# A minibinder against a Cellulosilyticum flavodoxin-like protein

The target was a flavodoxin-like domain-containing protein from Cellulosilyticum.

Target sequence: MKTLVVYASKHGATKVGAERIAKGLEGEVQLVSIKDKSDIVLDNYEKVILGTPIYAGMINKDIKSFCEAHMDILKTKKVALYFCCMDSSQIENYLKNNFTEEFIKNLTAVESCGGAFYFKKMNFFEKFIIKKITESKEKTKENPAKVDTKVDIELFDEERISKFTTALNQV

Starting binder: MSFMNFVEEHREDLREVVKEYKKYYEKGKIESSEEDLPEDIVNMIEDILGIEVSEEEREKFKKLVEEFLKEN

Computed backbone of the complex, before any changes:
């Protein structure tokens, strides 16, 4: 019995999320970047975990395309989804905006893993855009946090990750 | 919800990005011709976000970028 984790990660956070999730899973786990999806034979796996960041309320386009291309076989698997996002209160909206009701209904588990900002690996424009998106979401808070792009930040939610892996280990 | 919703929500931030990209171009840090800057900027934003952008949305954003590039 094997679990596959397929993740899309442009800035590293979703990959680290996949690694932390894998540590909590029972059985054999293989992690694959969506960029290497041609090497994947889904028949070999009973559980499939999909990982994606959220930008502008939307999932990564390659993860979206992967789900669409493999919908028939994914229906035969235990499929779970994690978002790399800082606002876990939006998970239900992210699901509804990016997936069909049928797909959502058949998910074994859904969670946010929290996230990270690996700014030291980003160029100026990446830092600028990511900073502004993050600070825009903070504007609705009483004490909005400023983002310092000079340092890498890890804000993974270990409690939610544990909940997600516990659910996956019980099926 | 959509790429254009992101563009409108962040219109002023994107204006600043475009102006900074133009400064990089003026300093010789961008290899493209001036005519190609709108396409380059649109491609950069799409790549950073990693989300699906329709051809209609792409063209609308490109025209907005062209407007920002003319501002000084």
């Amino acid at each position: 019995m094997k679990t596959l984790v397929v993740y899309a990660s442009k800035h590293g956070a979703t990959k680290v999320g996949a690694e932390r999730i894998a540590k909590g899973l029972e059985g054999e786990v293989q992690l694959v970047s969506i960029k290497d999806k041609s090497d994947i034979v889904l028949d070999n796996y009973e559980k499939v975990i999909l990982g994606t960041p959220i930008y502008a309320g939307m999932i990564n386009k390659d993860i979206k395309s992967f789900c669409e291309a493999h919908m028939d076989i994914l229906k035969t698997k235990k499929v779970a989804l994690y978002f790399c996002c800082m606002d876990s209160s939006q998970i239900e909206n992210y699901l509804k905006n990016n997936f069909t009701e049928e797909f959502i209904k058949n998910l074994t588990a859904v969670e946010s893993c929290g996230g990270a900002f690996y700014f030291k690996k980003m160029n100026f424009f990446e830092k600028f855009i990511i900073k502004k998106i993050t600070e825009s979401k903070e504007k609705t808070k009483e004490n909005p946090a400023k983002v310092d792009t000079k340092v890498d930040i890890e804000l993974f939610d270990e409690e939610r990750i544990s909940k997600f892996t516990t659910a996956l280990n019980q099926v | 919800m959509s790429f254009m919703n992101f563009v409108e929500e962040h219109r002023e931030d994107l204006r600043e990005v475009v102006k900074e990209y133009k400064k990089y171009y003026e300093k010789g840090k961008i290899e493209s011709s001036e005519e190609d800057l709108p396409e380059d900027i649109v491609n950069m934003i799409e790549d950073i976000l990693g989300i699906e952008v329709s051809e209609e949305e792409r063209e609308k954003f490109k025209k907005l970028v062209e407007e920002f590039l003319k501002e000084n």

Every structure and outcome here was computed, and none rests on a binding measurement.

## The two contacting helices

The first step, I to V at position 48, was predicted to make the binder bind much worse. In the binder's second helix, I48 had rested against target F125, E126 and I129. Valine, one carbon shorter, gained target I130 but lost F125, while binder I45 lost target I129. Looser packing was a plausible cause.

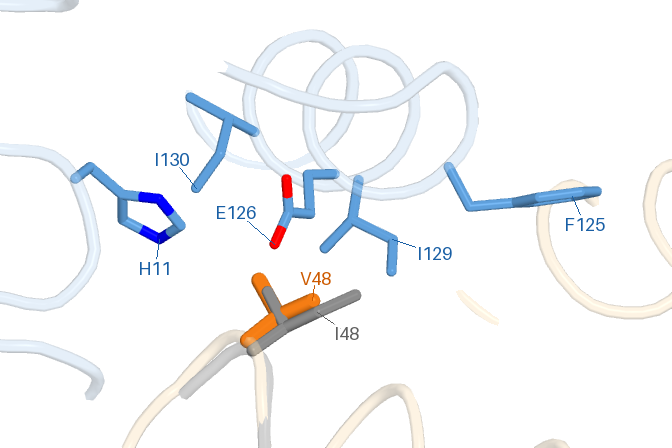
I to V at position 48 near target F125, E126, I129 and I130, with the old side chain gray, the new one orange and target residues blue. Only one of the repeated predictions is pictured each time, with dashes for its possible hydrogen bonds; some don't hold up in repeat predictions, and the text doesn't count them.

L to F at position 14 with E to R at position 16, both in the first helix, was modelled as strongly affinity-reducing. Binder F14 made no steady contact where leucine had grazed target I129, and R16 lay on target F128 as glutamate had. Arginine may have been unwelcome near target K132, but neither mutation was tested alone.

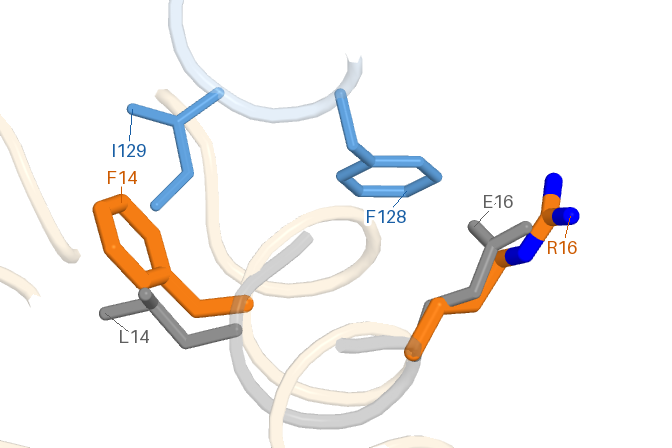
L to F at position 14 and E to R at position 16, with target F128 and I129.

With H to I at position 10 and I to V at position 51, the complex was expected to form less readily. Binder H10 had packed on target I133, whereas isoleucine only brushed I133 and S136. In the binder's loop, V51 kept the contact with target M58. The starting design remained the current lead.

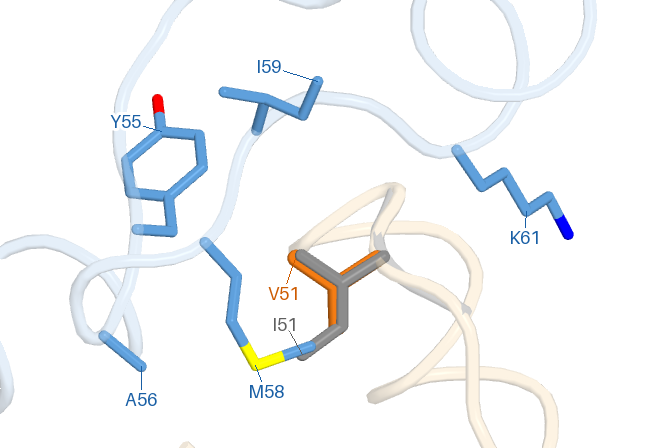
I to V at position 51, with target Y55, M58 and K61.

## The first helix and the target's lysines

D to A at position 13 was predicted to improve binding, and became the current lead. Alanine gave up a salt bridge to target K132 but still packed against it. Binder E16 moved from target F128 onto K132, and binder H10 gained a hydrogen bond to target S136 and contact with K137. A small, helix-favoring residue may have let its neighbors settle better.

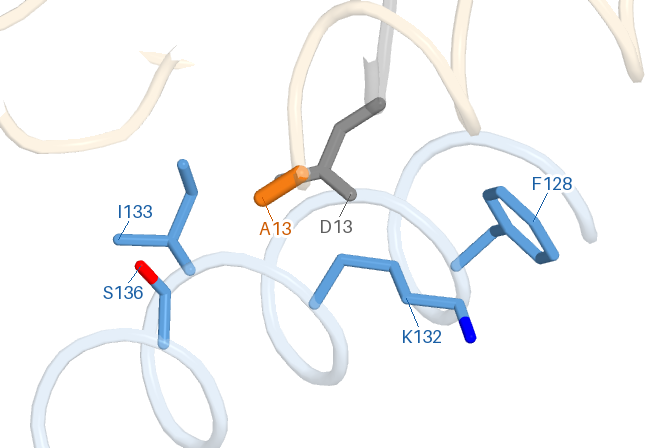
D to A at position 13, with target F128, K132, I133 and S136.

H to R at position 10 was computed to reduce affinity. Arginine still touched target I133 and S136, but lost the hydrogen bond and brought a positive charge close to target K137. Either could have accounted for the decline.

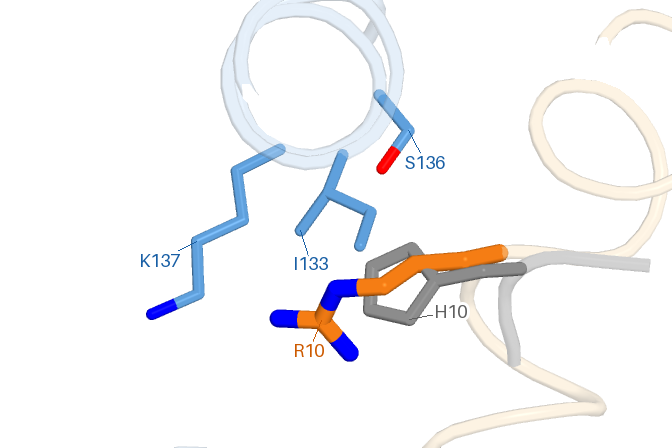
H to R at position 10, with target I133, S136 and K137.

## Around the target's K10 and aromatic patch

After D to W at position 47, the modelled complex formed less readily. Tryptophan kept a backbone hydrogen bond to target K10 and packed against it, but the aspartate's salt bridge was gone. The charge pair was apparently worth more than the added surface.

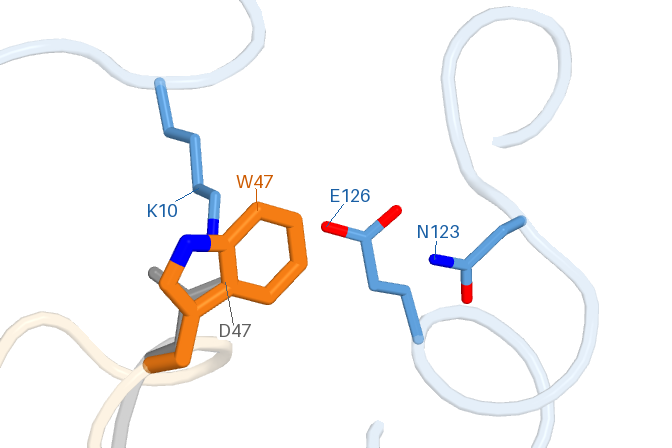
D to W at position 47, with target K10, N123 and E126.

E to L at position 20 gave weaker predicted binding. Leucine lay against target F124, F125 and F128, just as glutamate had. A hydrophobic side chain might seem a natural match for three rings, and the contacts did not explain the loss.

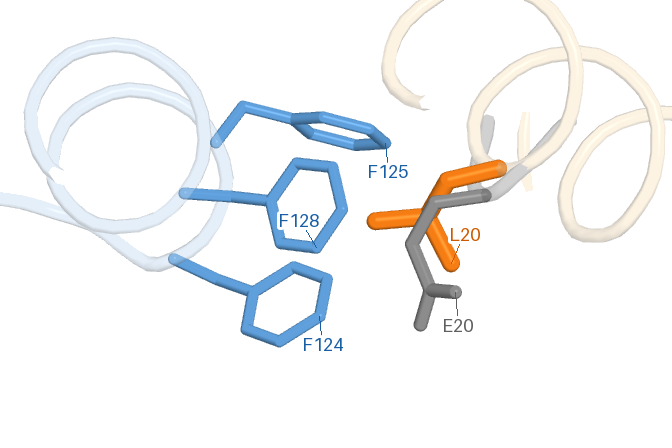
E to L at position 20, with target F124, F125 and F128.

## Along the first helix

L to F at position 14 with E to K at position 55 was affinity-enhancing in the prediction, and both entered the current lead. Binder F14 just reached target I133, which binder H10 stopped touching. Position 55, in the third helix, had no steady target contact before or after. These small shifts neither explained the gain nor showed which mutation supplied it.

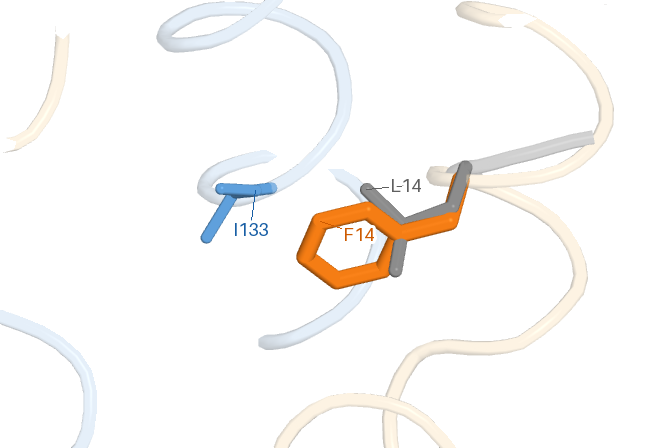
L to F at position 14, with target I133.

With M to Y at position 1 and E to W at position 20, the complex was expected to form far less readily. Where methionine had grazed target N97, tyrosine made a backbone hydrogen bond to it and packed on target A56. Binder W20 met the same three phenylalanines as glutamate, while binder I48 lost target F125. The bulky indole may have disturbed that patch, though the terminal mutation could also have contributed.

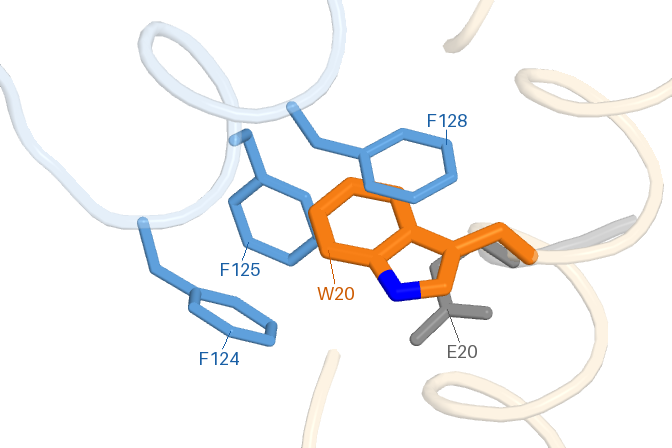
E to W at position 20, with target F124, F125 and F128.

F to Y at position 6 left predicted binding about the same, and was not carried forward. The ring stayed on target A56 but lost I133, so the added hydroxyl seemed tolerated without offering anything.

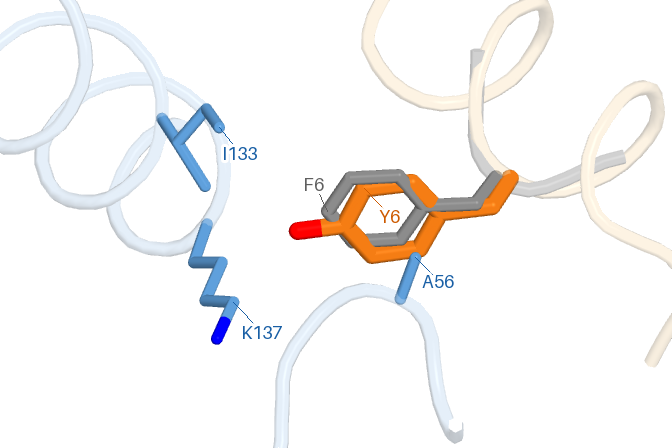
F to Y at position 6, with target A56, I133 and K137.

E to D at position 9 with H to F at position 10 was modelled as a large loss of affinity. Either acid at position 9 only skimmed target S136. Binder F10 covered target I133, S136 and K137 but could not supply histidine's hydrogen bond. That loss may have mattered, as may aspartate's poorer fit to a helix.

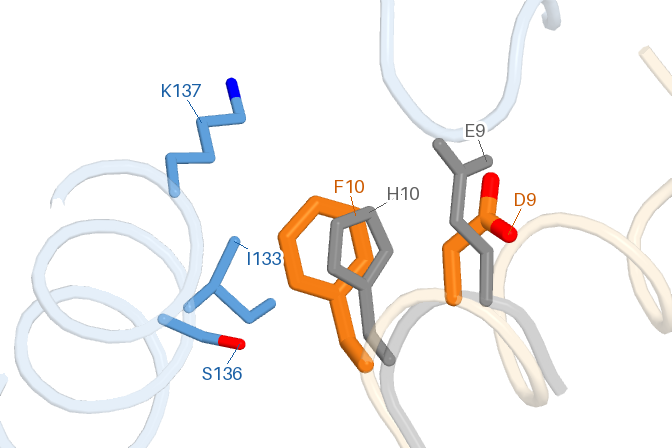
E to D at position 9 and H to F at position 10, with target I133, S136 and K137.

Given E to P at position 16 and V to L at position 17, the computed complex formed much less readily. Proline touched target F128 but gave up glutamate's packing and salt bridge with K132. Binder L17 added target F125 to valine's contacts with F128 and I129. Proline lacks the backbone NH that a helix needs, making it the likelier, though unproven, cause.

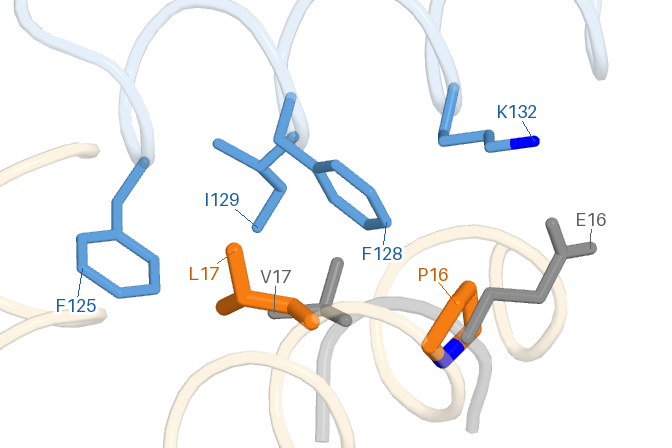
E to P at position 16 and V to L at position 17, with target F125, F128, I129 and K132.

## The surface around target I129 and I133

I to V at position 48 with L to F at position 49 was predicted to strengthen binding, and the pair joined the current lead. Valine again lost target F125, but phenylalanine kept leucine's contact with target Y55 and also reached I129. Binder H10 and F14 both packed on target I133. Since valine alone had fared badly in the starting design, the larger neighbor may have made up for its missing volume, although the background had also changed.

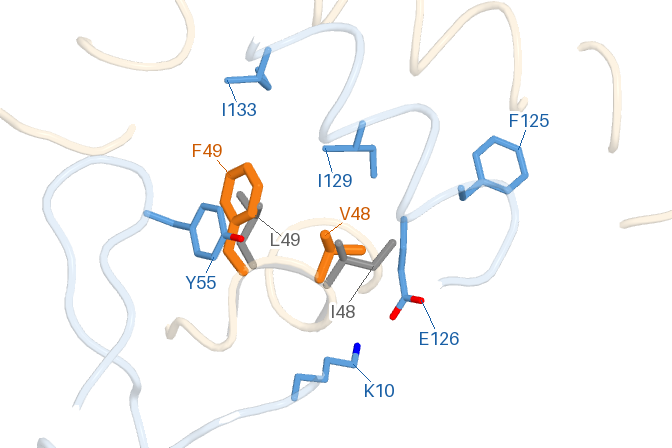
I to V at position 48 and L to F at position 49, with target Y55, F125, E126 and I129.

H to D at position 10 with F to L at position 14 was affinity-reducing in the model. Aspartate kept the hydrogen bond to target S136 and traded packing on S136 and K137 for a salt bridge to K137. Leucine scarcely reached target I133. Thinner packing at either position may have outweighed the new charge pair.

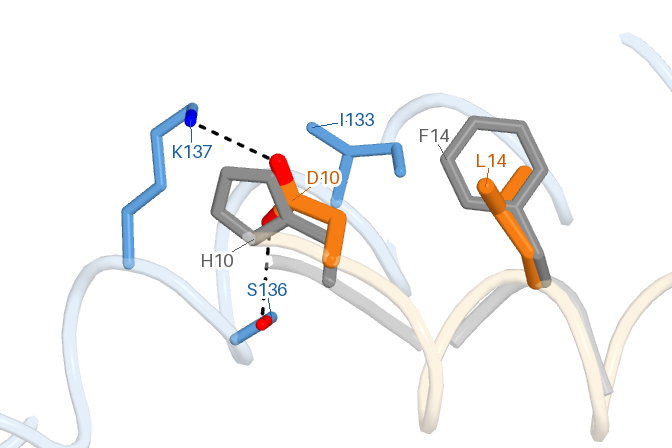
H to D at position 10 and F to L at position 14, with target I133, S136 and K137.

With E to P at position 9 and F to Y at position 49, the complex was expected to form far less readily. Proline grazed target S136 as glutamate had, but could have strained the first helix. Tyrosine kept target Y55 and lost I129, perhaps because its hydroxyl suited that nonpolar spot poorly. The two effects could not be separated.

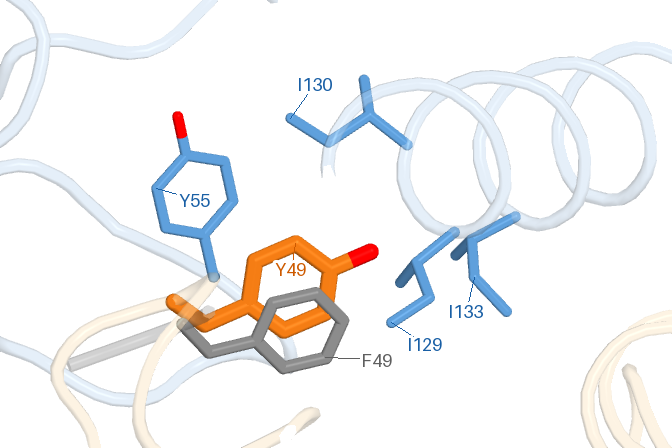
F to Y at position 49, with target Y55, I129, I130 and I133.

V to I at position 17 made little difference to predicted binding, and the current lead stood. Isoleucine kept target F128 and I129 and added K132, while binder H10 lost target I133, possibly an even exchange.

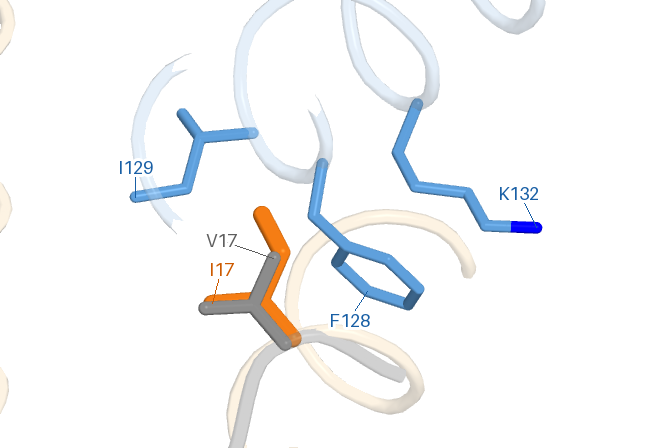
V to I at position 17, with target F128, I129 and K132.

## What the target wants

The best design carried A13, F14, V48, F49 and K55. It was predicted to bind far better than the start, with a confidently modelled interface.

Best binder: MSFMNFVEEHREAFREVVKEYKKYYEKGKIESSEEDLPEDIVNMIEDVFGIEVSKEEREKFKKLVEEFLKEN

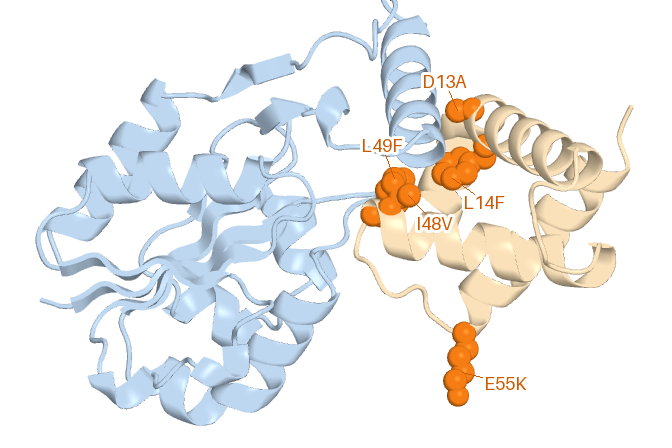
The whole final complex, with the target pale blue, the binder pale orange and side chains that differ from the start as orange spheres.

The predictions favored close nonpolar packing along the target helix bearing F125, F128, I129 and I133. The binder supplied it with phenylalanine or tyrosine at position 6, valine or isoleucine at 17, and Y21, Y24, M44 and I45, which were never varied. Binder F49, spanning target Y55 and I129, was favored together with V48, and binder F14 together with K55.

Around that core, the predictions favored a small alanine at binder position 13 and histidine at 10, which combined packing with a hydrogen bond to target S136. They also favored keeping the binder's acids: E16 by target K132, D47 by target K10, and E20 against the target's phenylalanines.

The changes to avoid, on these predictions, were arginine beside target K137, hydrophobic replacements at binder positions 20 and 47, and shortening position 48 on its own. Prolines in the first helix also looked unfavorable, though they appeared only in paired mutations.